# Mutating a minibinder against an Acinetobacter DUF3887 domain-containing protein

Target, the DUF3887 domain-containing protein: MKMKLVALSAVMFLASCDQIGKQALNSVPDPSPEQEQVAQEVFNHLRHAEFDALTENFTPELQAKVSEKNNKKLKKLAKSLPQVDYKTKKIVSKHFTEAEGKPSEYKVSYEYAYPDNLVQYDVSFDKPAGSAKIHDINIQIFGK

Starting binder, 83 residues: MSEELEEFFEELQRLFDQGNYEEMYAVFAEYLDRDEEAVMDFLAEQYKTGDERVKELIRYLYRYYRYKRTENGNVYLDVDVPQ

A model of the two together, with the target as the first chain:
Amino acid sequence: MKMKLVALSAVMFLASCDQIGKQALNSVPDPSPEQEQVAQEVFNHLRHAEFDALTENFTPELQAKVSEKNNKKLKKLAKSLPQVDYKTKKIVSKHFTEAEGKPSEYKVSYEYAYPDNLVQYDVSFDKPAGSAKIHDINIQIFGK
Amino acid sequence: MSEELEEFFEELQRLFDQGNYEEMYAVFAEYLDRDEEAVMDFLAEQYKTGDERVKELIRYLYRYYRYKRTENGNVYLDVDVPQ
Repeated sequence: MKMKLVALSAVMFLASCDQIGKQALNSVPDPSPEQEQVAQEVFNHLRHAEFDALTENFTPELQAKVSEKNNKKLKKLAKSLPQVDYKTKKIVSKHFTEAEGKPSEYKVSYEYAYPDNLVQYDVSFDKPAGSAKIHDINIQIFGK
Repeated sequence: MSEELEEFFEELQRLFDQGNYEEMYAVFAEYLDRDEEAVMDFLAEQYKTGDERVKELIRYLYRYYRYKRTENGNVYLDVDVPQ
């Protein structure tokens, strides 16, 4: 009998039997179809520099943060994203955190593999199968 | 220095082929501690020029790299676009 802590993180396993592979990706639910669709739409809006459409799916709190900051970072990010088609798209991390007295957080990390780059796109929602409003995003590009 | 990184990468490939992922990640972590920027720059070059097996290895290494940064409480906020 073994209990896994679902509130932690799950990463794509196949690489380790002890440390990274303790949690299977299947122990945390996948995003709902609506959450998946919104995540994809937001990524596409970033790639096409469509920033007004981008923020329509953000929570009011995230919209306010984006409005307070200069959009120059978003423009620079959009220019840096690969403009070719990706080869594969895969969820490589999911975690869901419920803490007493704190807001829940459901974070999904997508890996977009391109011929010369990897792009990891993190999207945070409230909870699995919950609202499709995005609470936070993060994008990291591997491959200079 | 680049000869050292090539030997490091050959060792990672051998461990990957053997399925010894625990030791593979331990070796990777040791080199990251020595010079994270040099290691990651090297891997980016290998990803661009490598065959599919090399690319698969690097995808495993990058997933580990991102996982360890998250596990340590570091959030990858959109701070800088690479380049």

The site centers on target strands carrying Glu111, Leu118, Gln120, Gln140 and Phe142, bordered by the target's Tyr114–Asn117 loop and a stretch near its N-terminus. The binder meets it mainly with helices 3 and 4 and a C-terminal tail. All structures and binding effects here are computed, not measured, and may be mistaken.

Each candidate is built on the running best and compared with it. Residues belong to the binder unless marked as the target's.

## Lys55Leu, Arg63Gln and Leu77Glu

In helix 4, Lys55 hydrogen-bonds to the backbone of target Pro115, while Arg63 forms a salt bridge with target Glu111 and rests on target Val92, near target Lys90. Tail residue Leu77 grazes target Asp136 and Asn138. What follows from mutating all three?

Prediction: Binding is weaker, and no reliable pose emerges. Losing the hydrogen bond or salt bridge could be responsible, as could placing an acid near target Asp136.

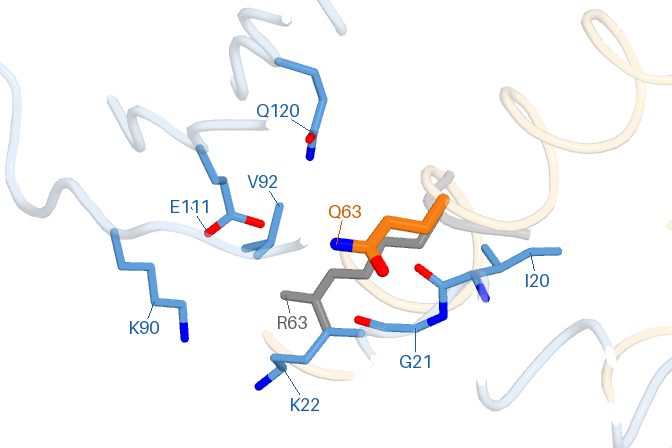
Arg63Gln near target Lys90, Val92 and Glu111, with the old side chain in gray, the new one in orange and target residues in blue. These views use one predicted model apiece and draw its polar contacts as dashes; the discussion ignores those that don't recur across predictions.

## Arg63Lys

Can lysine, also positive, take over Arg63's salt bridge with target Glu111?

Prediction: This mutation is predicted to destabilize the complex greatly, leaving the pose uncertain. Charge alone seems insufficient; arginine's longer reach and flat guanidinium group may matter.

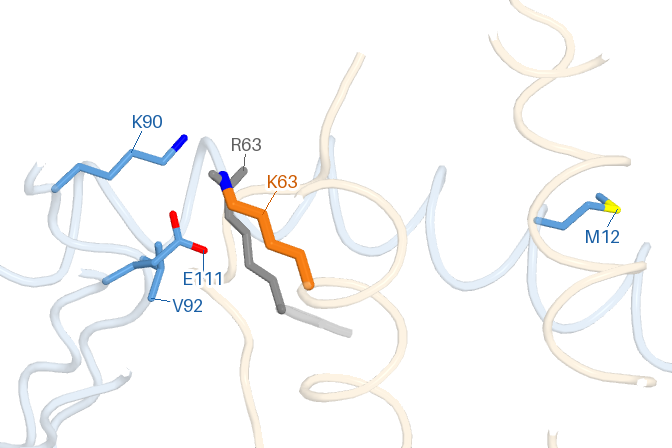
Arg63Lys with target Met12, Lys90, Val92 and Glu111.

## Lys55Arg, Arg59Gln and Tyr76Trp

Lys55 bonds to target Pro115, Arg59 in helix 4 lies against target Glu111 and Leu118, and the backbone of tail residue Tyr76 bonds to target Asn138. How does this combination fare?

Prediction: Binding is essentially unchanged, so the starting design stays. In a shifted pose, Arg55 bonds to the backbone of target Tyr114 and Pro115, and Gln59 to target Glu111. However, Arg55 approaches the positive target Lys87, Trp76 lacks the backbone bond, and Arg66 loses its bond to target Gln120. Gains and losses may cancel.

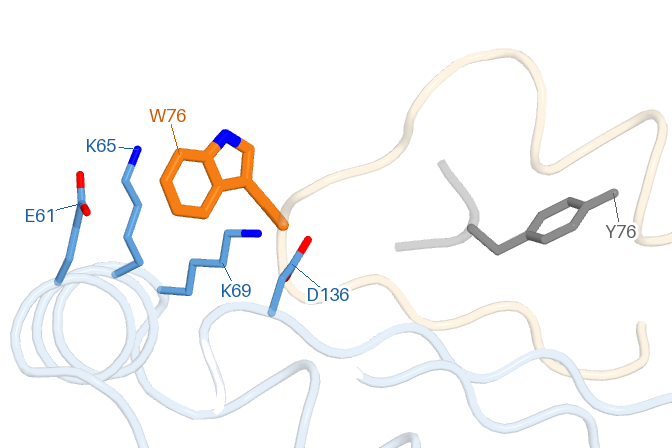
Tyr76Trp near target Lys65, Lys69 and Asp136, with the old binder laid onto the new pose.

## Glu22Ala, Tyr47Gln and Arg59Phe

Glu22 in helix 2 has no lasting target contact. Tyr47 in helix 3 bonds to the backbone of target Tyr114 and covers target Asp116, Asn117, Leu118 and Phe142, while Arg59 meets target Glu111 and Leu118. What happens when one ring leaves and another arrives?

Prediction: The candidate is expected to diminish binding. Gln47 bonds to the backbone of target Pro115, and Phe59 lies against target Ala113, Asn117 and Leu118. But the binder shifts, and positions 40, 43, 44 and 47 all leave target Phe142, a plausible source of the loss.

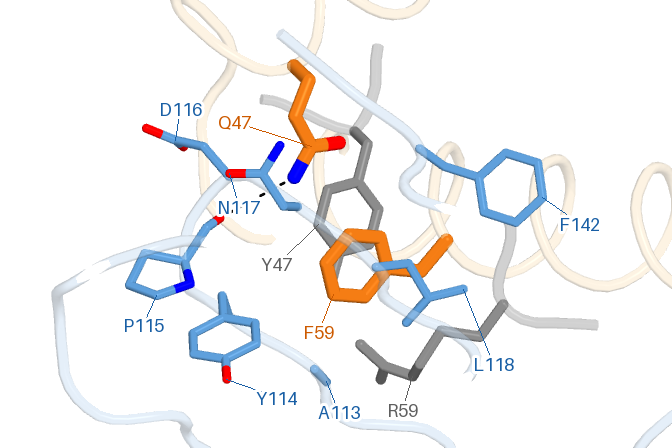
Tyr47Gln and Arg59Phe with target residues Ala113 through Leu118 and Phe142.

## Ala44Ser and Tyr62Lys

Ala44 in helix 3 touches target Phe142, and Tyr62 in helix 4 touches both it and target Leu118. How do polar side chains do here?

Prediction: Binding is far weaker, without a dependable pose. Burying lysine's charge against nonpolar groups is a likely cost, though serine may contribute.

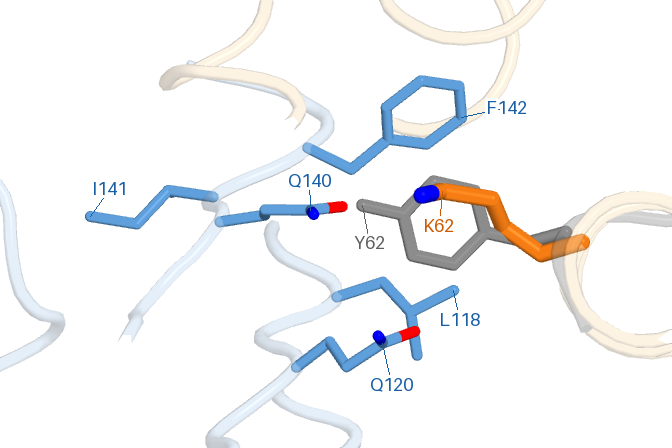
Tyr62Lys with target Leu118, Gln120, Gln140 and Phe142.

## Leu43Phe and Val75His

Leu43 in helix 3 sits against target Phe142, while Val75 in the tail has no stable contact. What do two rings bring?

Prediction: The pair is predicted to boost binding and becomes the running best. Phe43 stays on target Phe142, His75 brushes target Asn138, and the pose shifts, costing Arg66 its bond to target Gln120. Aromatic packing may explain the gain, but neither mutation is tried alone.

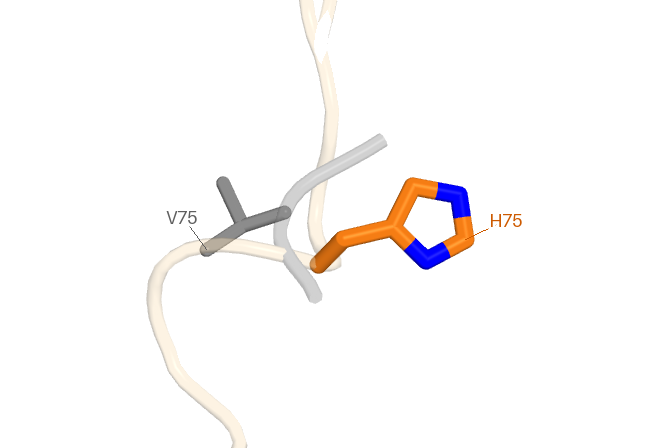
Val75His, with no target residue near enough to draw.

## Gln83Asn

The terminal Gln83 makes no persistent target contact. Does shortening it matter?

Prediction: Binding stays about the same, and the mutation is not kept. The pose shifts, but Asn83 is equally unengaged, which probably explains the indifference.

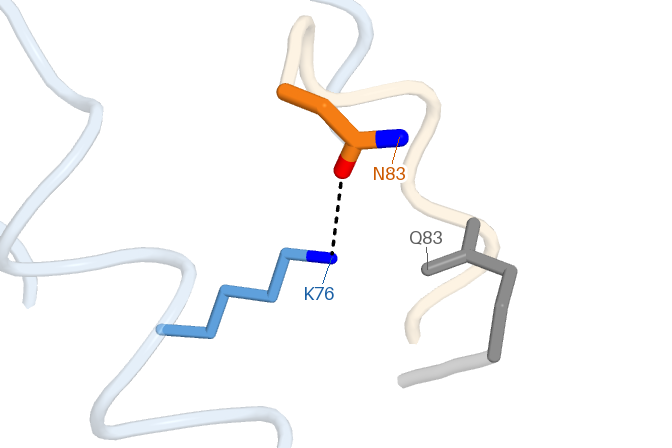
Gln83Asn and target Lys76, with the old binder overlaid on the new pose.

## Lys55Ile and Pro82Gln

Lys55 still bonds to target Pro115, while tail residue Pro82 now has no regular partner. What comes of mutating both?

Prediction: Together they are predicted to destabilize the complex. Ile55 loses contact, Gln82 only skims target Ile141 and Phe142, and Ala44 leaves target Phe142. A new salt bridge between Asp41 and target Lys144 apparently cannot offset the lost contacts or a possibly looser tail.

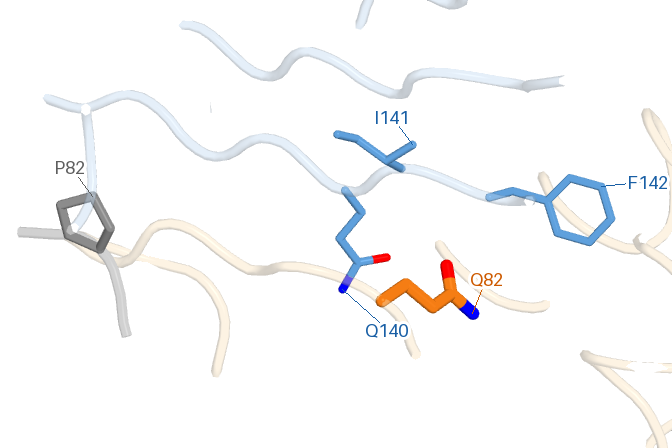
Pro82Gln near target Gln140, Ile141 and Phe142, with the old binder overlaid on the new pose.

## Arg66Leu

Arg66 in helix 4 now lies against target Gln120 and Gln140 without hydrogen-bonding to them. How does a nonpolar side chain compare?

Prediction: Binding is stronger, and Leu66 joins the running best. It keeps both neighbors, while the pose shifts and Val81 reaches target Ser80. Leucine probably covers the glutamines' carbon chains without the cost of burying an unpaired charge.

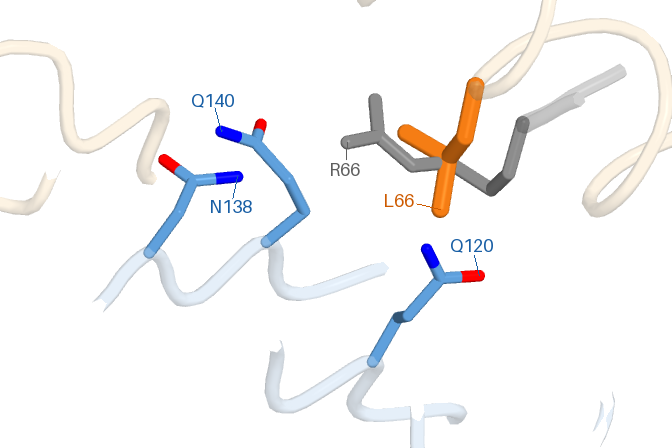
Arg66Leu with target Gln120, Asn138 and Gln140.

## Lys48Phe, His75Trp and Leu77Gln

Lys48 in helix 3 rests on target Asp116. In the tail, His75 lightly touches target Asp136, and Leu77 target Lys73. What do these mutations do together?

Prediction: They are expected to diminish binding sharply, and no trustworthy pose is found. Removing a positive charge beside an aspartate or crowding the tail might be responsible, but the effects cannot be separated.

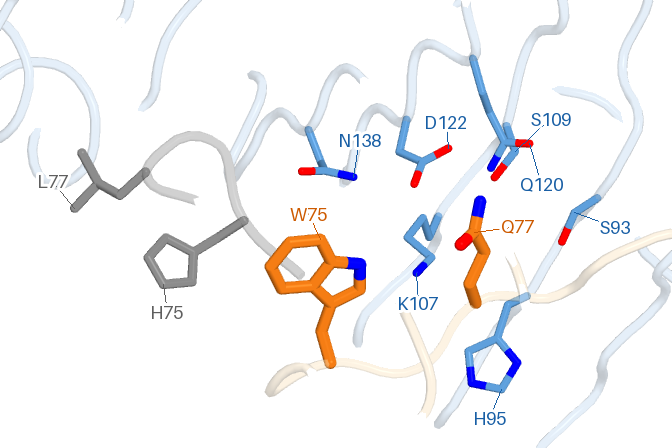
His75Trp and Leu77Gln near target Lys107, Asp122 and Asn138, with the candidate laid onto the earlier pose.

## Tyr47Trp, Arg59Ala and Val79Ala

Tyr47 now covers target Asp116, Asn117, Leu118 and Phe142 with no hydrogen bond. Arg59 meets target Glu111 and Leu118, and tail residue Val79 meets target Leu77. What if one side chain grows and two shrink?

Prediction: This candidate is predicted to stabilize the complex, and all three mutations carry forward. Trp47 keeps tyrosine's neighbors, adds target Ala113 and bonds to the backbone of target Tyr114 and Pro115. The alanines make only glancing contact, and Lys55 gives up its bond to target Pro115. The indole may suit this loop, with Ala59 perhaps making room, though no mutation earns the credit alone.

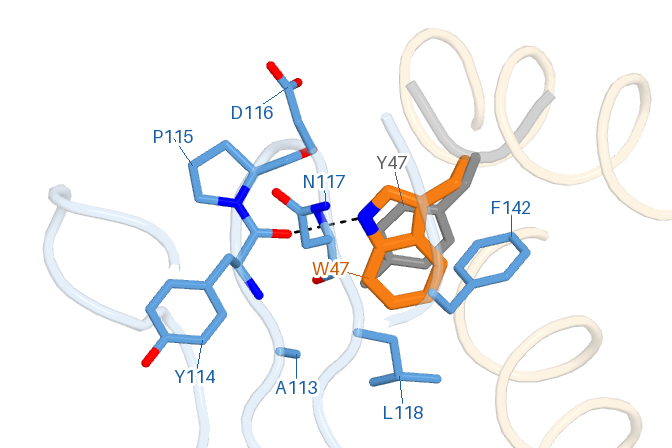
Tyr47Trp with target residues Ala113 through Leu118 and Phe142.

## Tyr21Phe, Ala44Pro and Val81Glu

Tyr21 in helix 2 lies along target Ala15, Ser16 and Cys17. Ala44 grazes the target's last residues, and tail residue Val81 rests on target Lys76 and Leu77. Which way does this trio move binding?

Prediction: Binding is weaker. Phe21 loses target Ala15, and Glu81 finds no lasting partner. Pro44 does settle against target Phe142 and Gly143, but proline may strain helix 3.

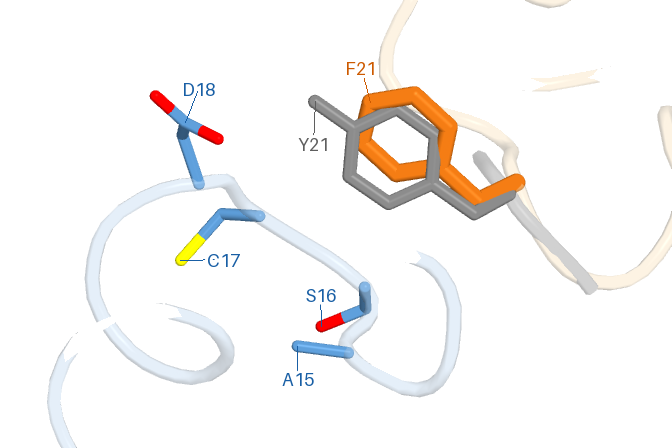
Tyr21Phe with target Ala15, Ser16, Cys17 and Asp18.

## Tyr62Phe

Tyr62 presses against target Leu118 and Phe142. What does removing its hydroxyl do?

Prediction: The mutation is predicted to diminish binding. Phe62 keeps both partners and adds target Gln140, but the pose shifts, parting Tyr21 from target Ser16 and Val81 from target Lys76. The hydroxyl may help seat the binder, although the contacts do not show how.

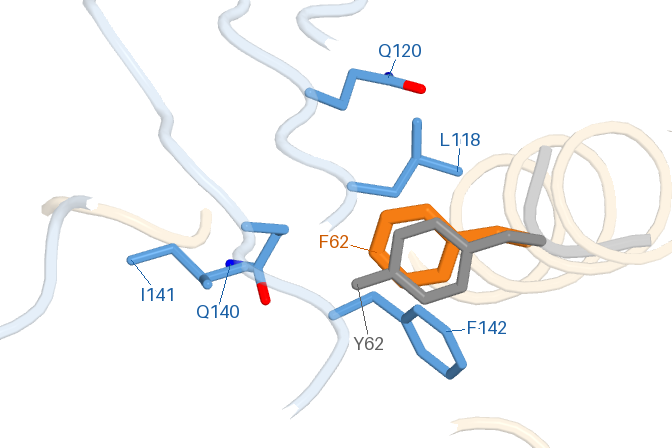
Tyr62Phe with target Leu118, Gln120, Gln140 and Phe142.

## Tyr62Phe, Asp80Gly and Val81Ile

Tyr62 touches target Leu118 and Phe142, Asp80's backbone bonds to target Gln140, and Val81 meets target Lys76 and Leu77. How does Tyr62Phe fare alongside two tail mutations?

Prediction: Binding again comes out weaker. Phe62 adds target Gln140, but Gly80 and Ile81 disengage, and the shifted pose takes Tyr25 and Tyr64 off target Phe13. Since Tyr62Phe alone is unfavorable, the tail's share is unclear.

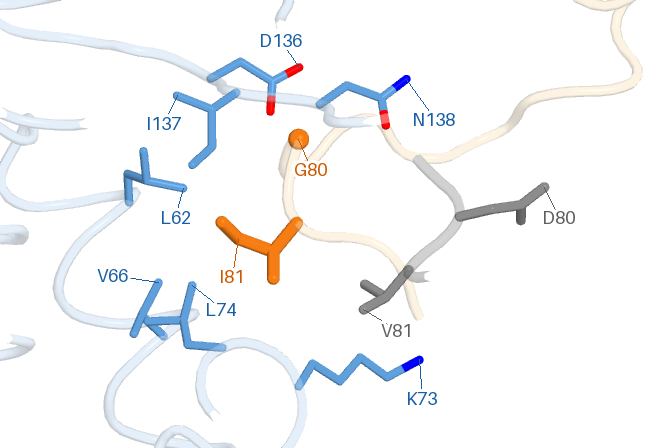
Val81Ile and Asp80Gly near target Lys73, Leu74 and Ile137, with the old binder overlaid on the new pose.

## Arg63Ile

Arg63 now packs against target Met12, Phe13 and Val92 and pairs with target Glu111, despite the nearby positive target Lys90. Is a hydrophobic side chain a fair trade?

Prediction: Isoleucine is predicted to destabilize the complex. It retains target Phe13 and Val92 but loses target Met12 and the salt bridge, while Tyr25 and Val81 also lose contacts. Arginine's combined packing and pairing seem to outweigh its repulsion.

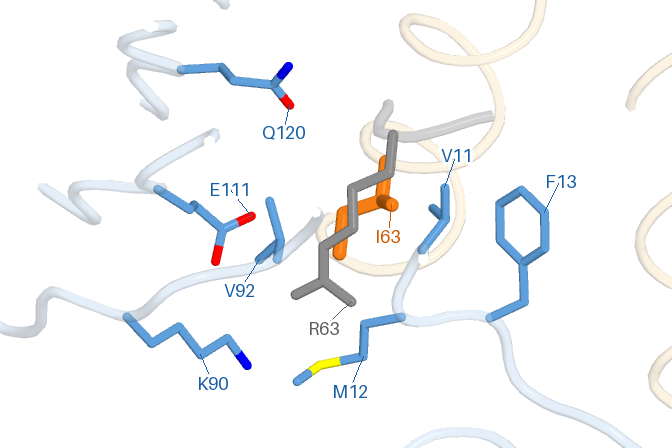
Arg63Ile with target Met12, Phe13, Lys90, Val92 and Glu111.

## Tyr60Phe, Arg63Lys and Tyr76Glu

Tyr60 in helix 4 hydrogen-bonds to target Asp18, Arg63 pairs with target Glu111, and Tyr76 skims target Glu105 and Asp136. What results from mutating them together?

Prediction: Binding is much weaker, and the pose is unresolved. Arg63Lys alone has a similar effect in the starting design. Removing Tyr60's hydroxyl and putting glutamate near target acids could add to it.

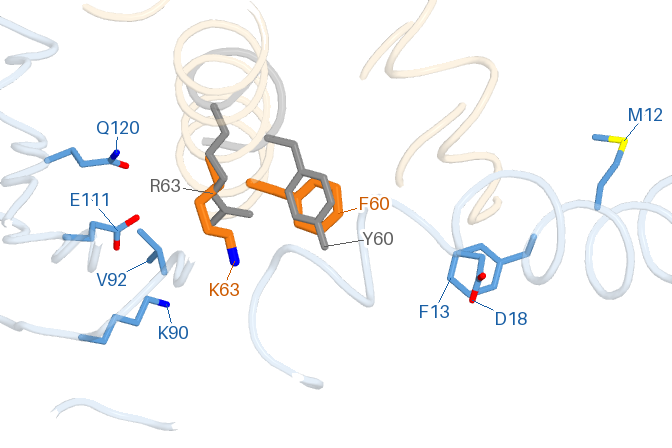
Arg63Lys and Tyr60Phe with target Phe13, Asp18, Lys90 and Glu111.

## Tyr62Phe and Asp80Gly

Tyr62 lies on target Leu118 and Phe142, and Asp80's backbone bonds to target Gln140. How does this pair behave with Val81 left in place?

Prediction: It is expected to diminish binding. Phe62 again reaches target Gln140, Gly80 loses the backbone bond, and the shifted pose separates Tyr25 and Tyr67 from target Phe13. Glycine may loosen the tail, but Tyr62Phe could account for the decline by itself.

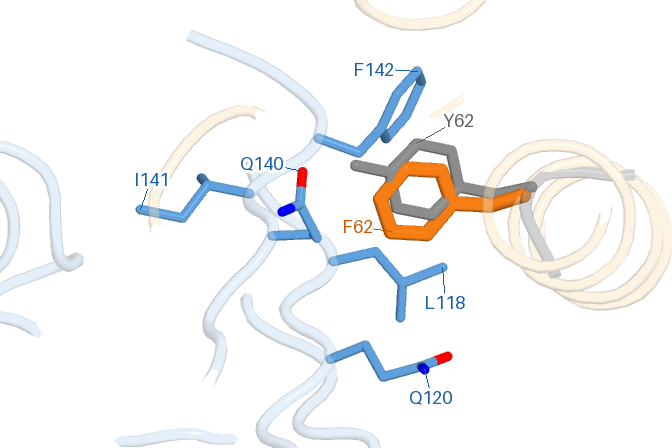
Tyr62Phe beside target Leu118, Gln140, Ile141 and Phe142.

## The final design

The overall best carries Leu43Phe, Tyr47Trp, Arg59Ala, Arg66Leu, Val75His and Val79Ala. Its predicted binding is far stronger than the starting design's, and its interface is modelled with confidence.

Final sequence: MSEELEEFFEELQRLFDQGNYEEMYAVFAEYLDRDEEAVMDFFAEQWKTGDERVKELIAYLYRYYLYKRTENGNHYLDADVPQ

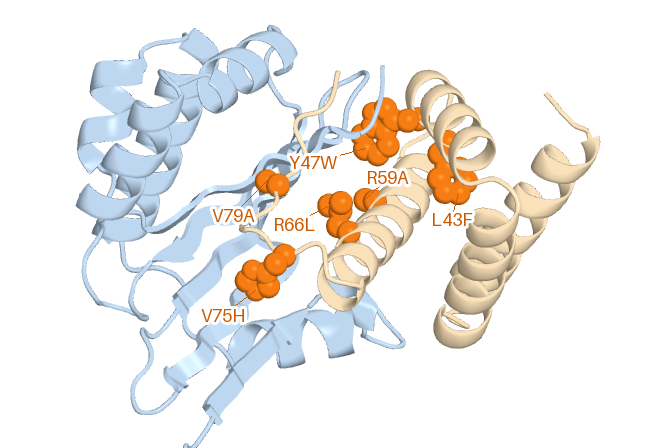
The final complex, with the target pale blue, the binder pale orange and the mutated side chains as orange spheres.

## What this target wants

The predictions favor nonpolar and aromatic side chains around target Phe142, supplied by Met40, Phe43, Trp47, Ile58 and Tyr62. Position 47 appears to suit a large ring that can also bond to the backbone of target Tyr114 and Pro115. Position 62 does better with tyrosine than phenylalanine, and position 66 with leucine than arginine. At position 63, arginine is favored, packing against the target while pairing with its Glu111.

Around this core, the best model places Tyr25, Tyr64 and Tyr67 on target Phe13, Tyr21 along target Ala15 through Cys17, and Tyr60 at target Asp18. The tail holds on through Asp80's backbone, Val81 and Pro82. These supporting roles are less certain, since none is mutated alone.

The predictions argue against replacing Arg63, even with lysine, and against removing Tyr62's hydroxyl. More tentatively, they disfavor polar or charged substitutions around target Phe142, proline within helix 3, and mutations that release the tail.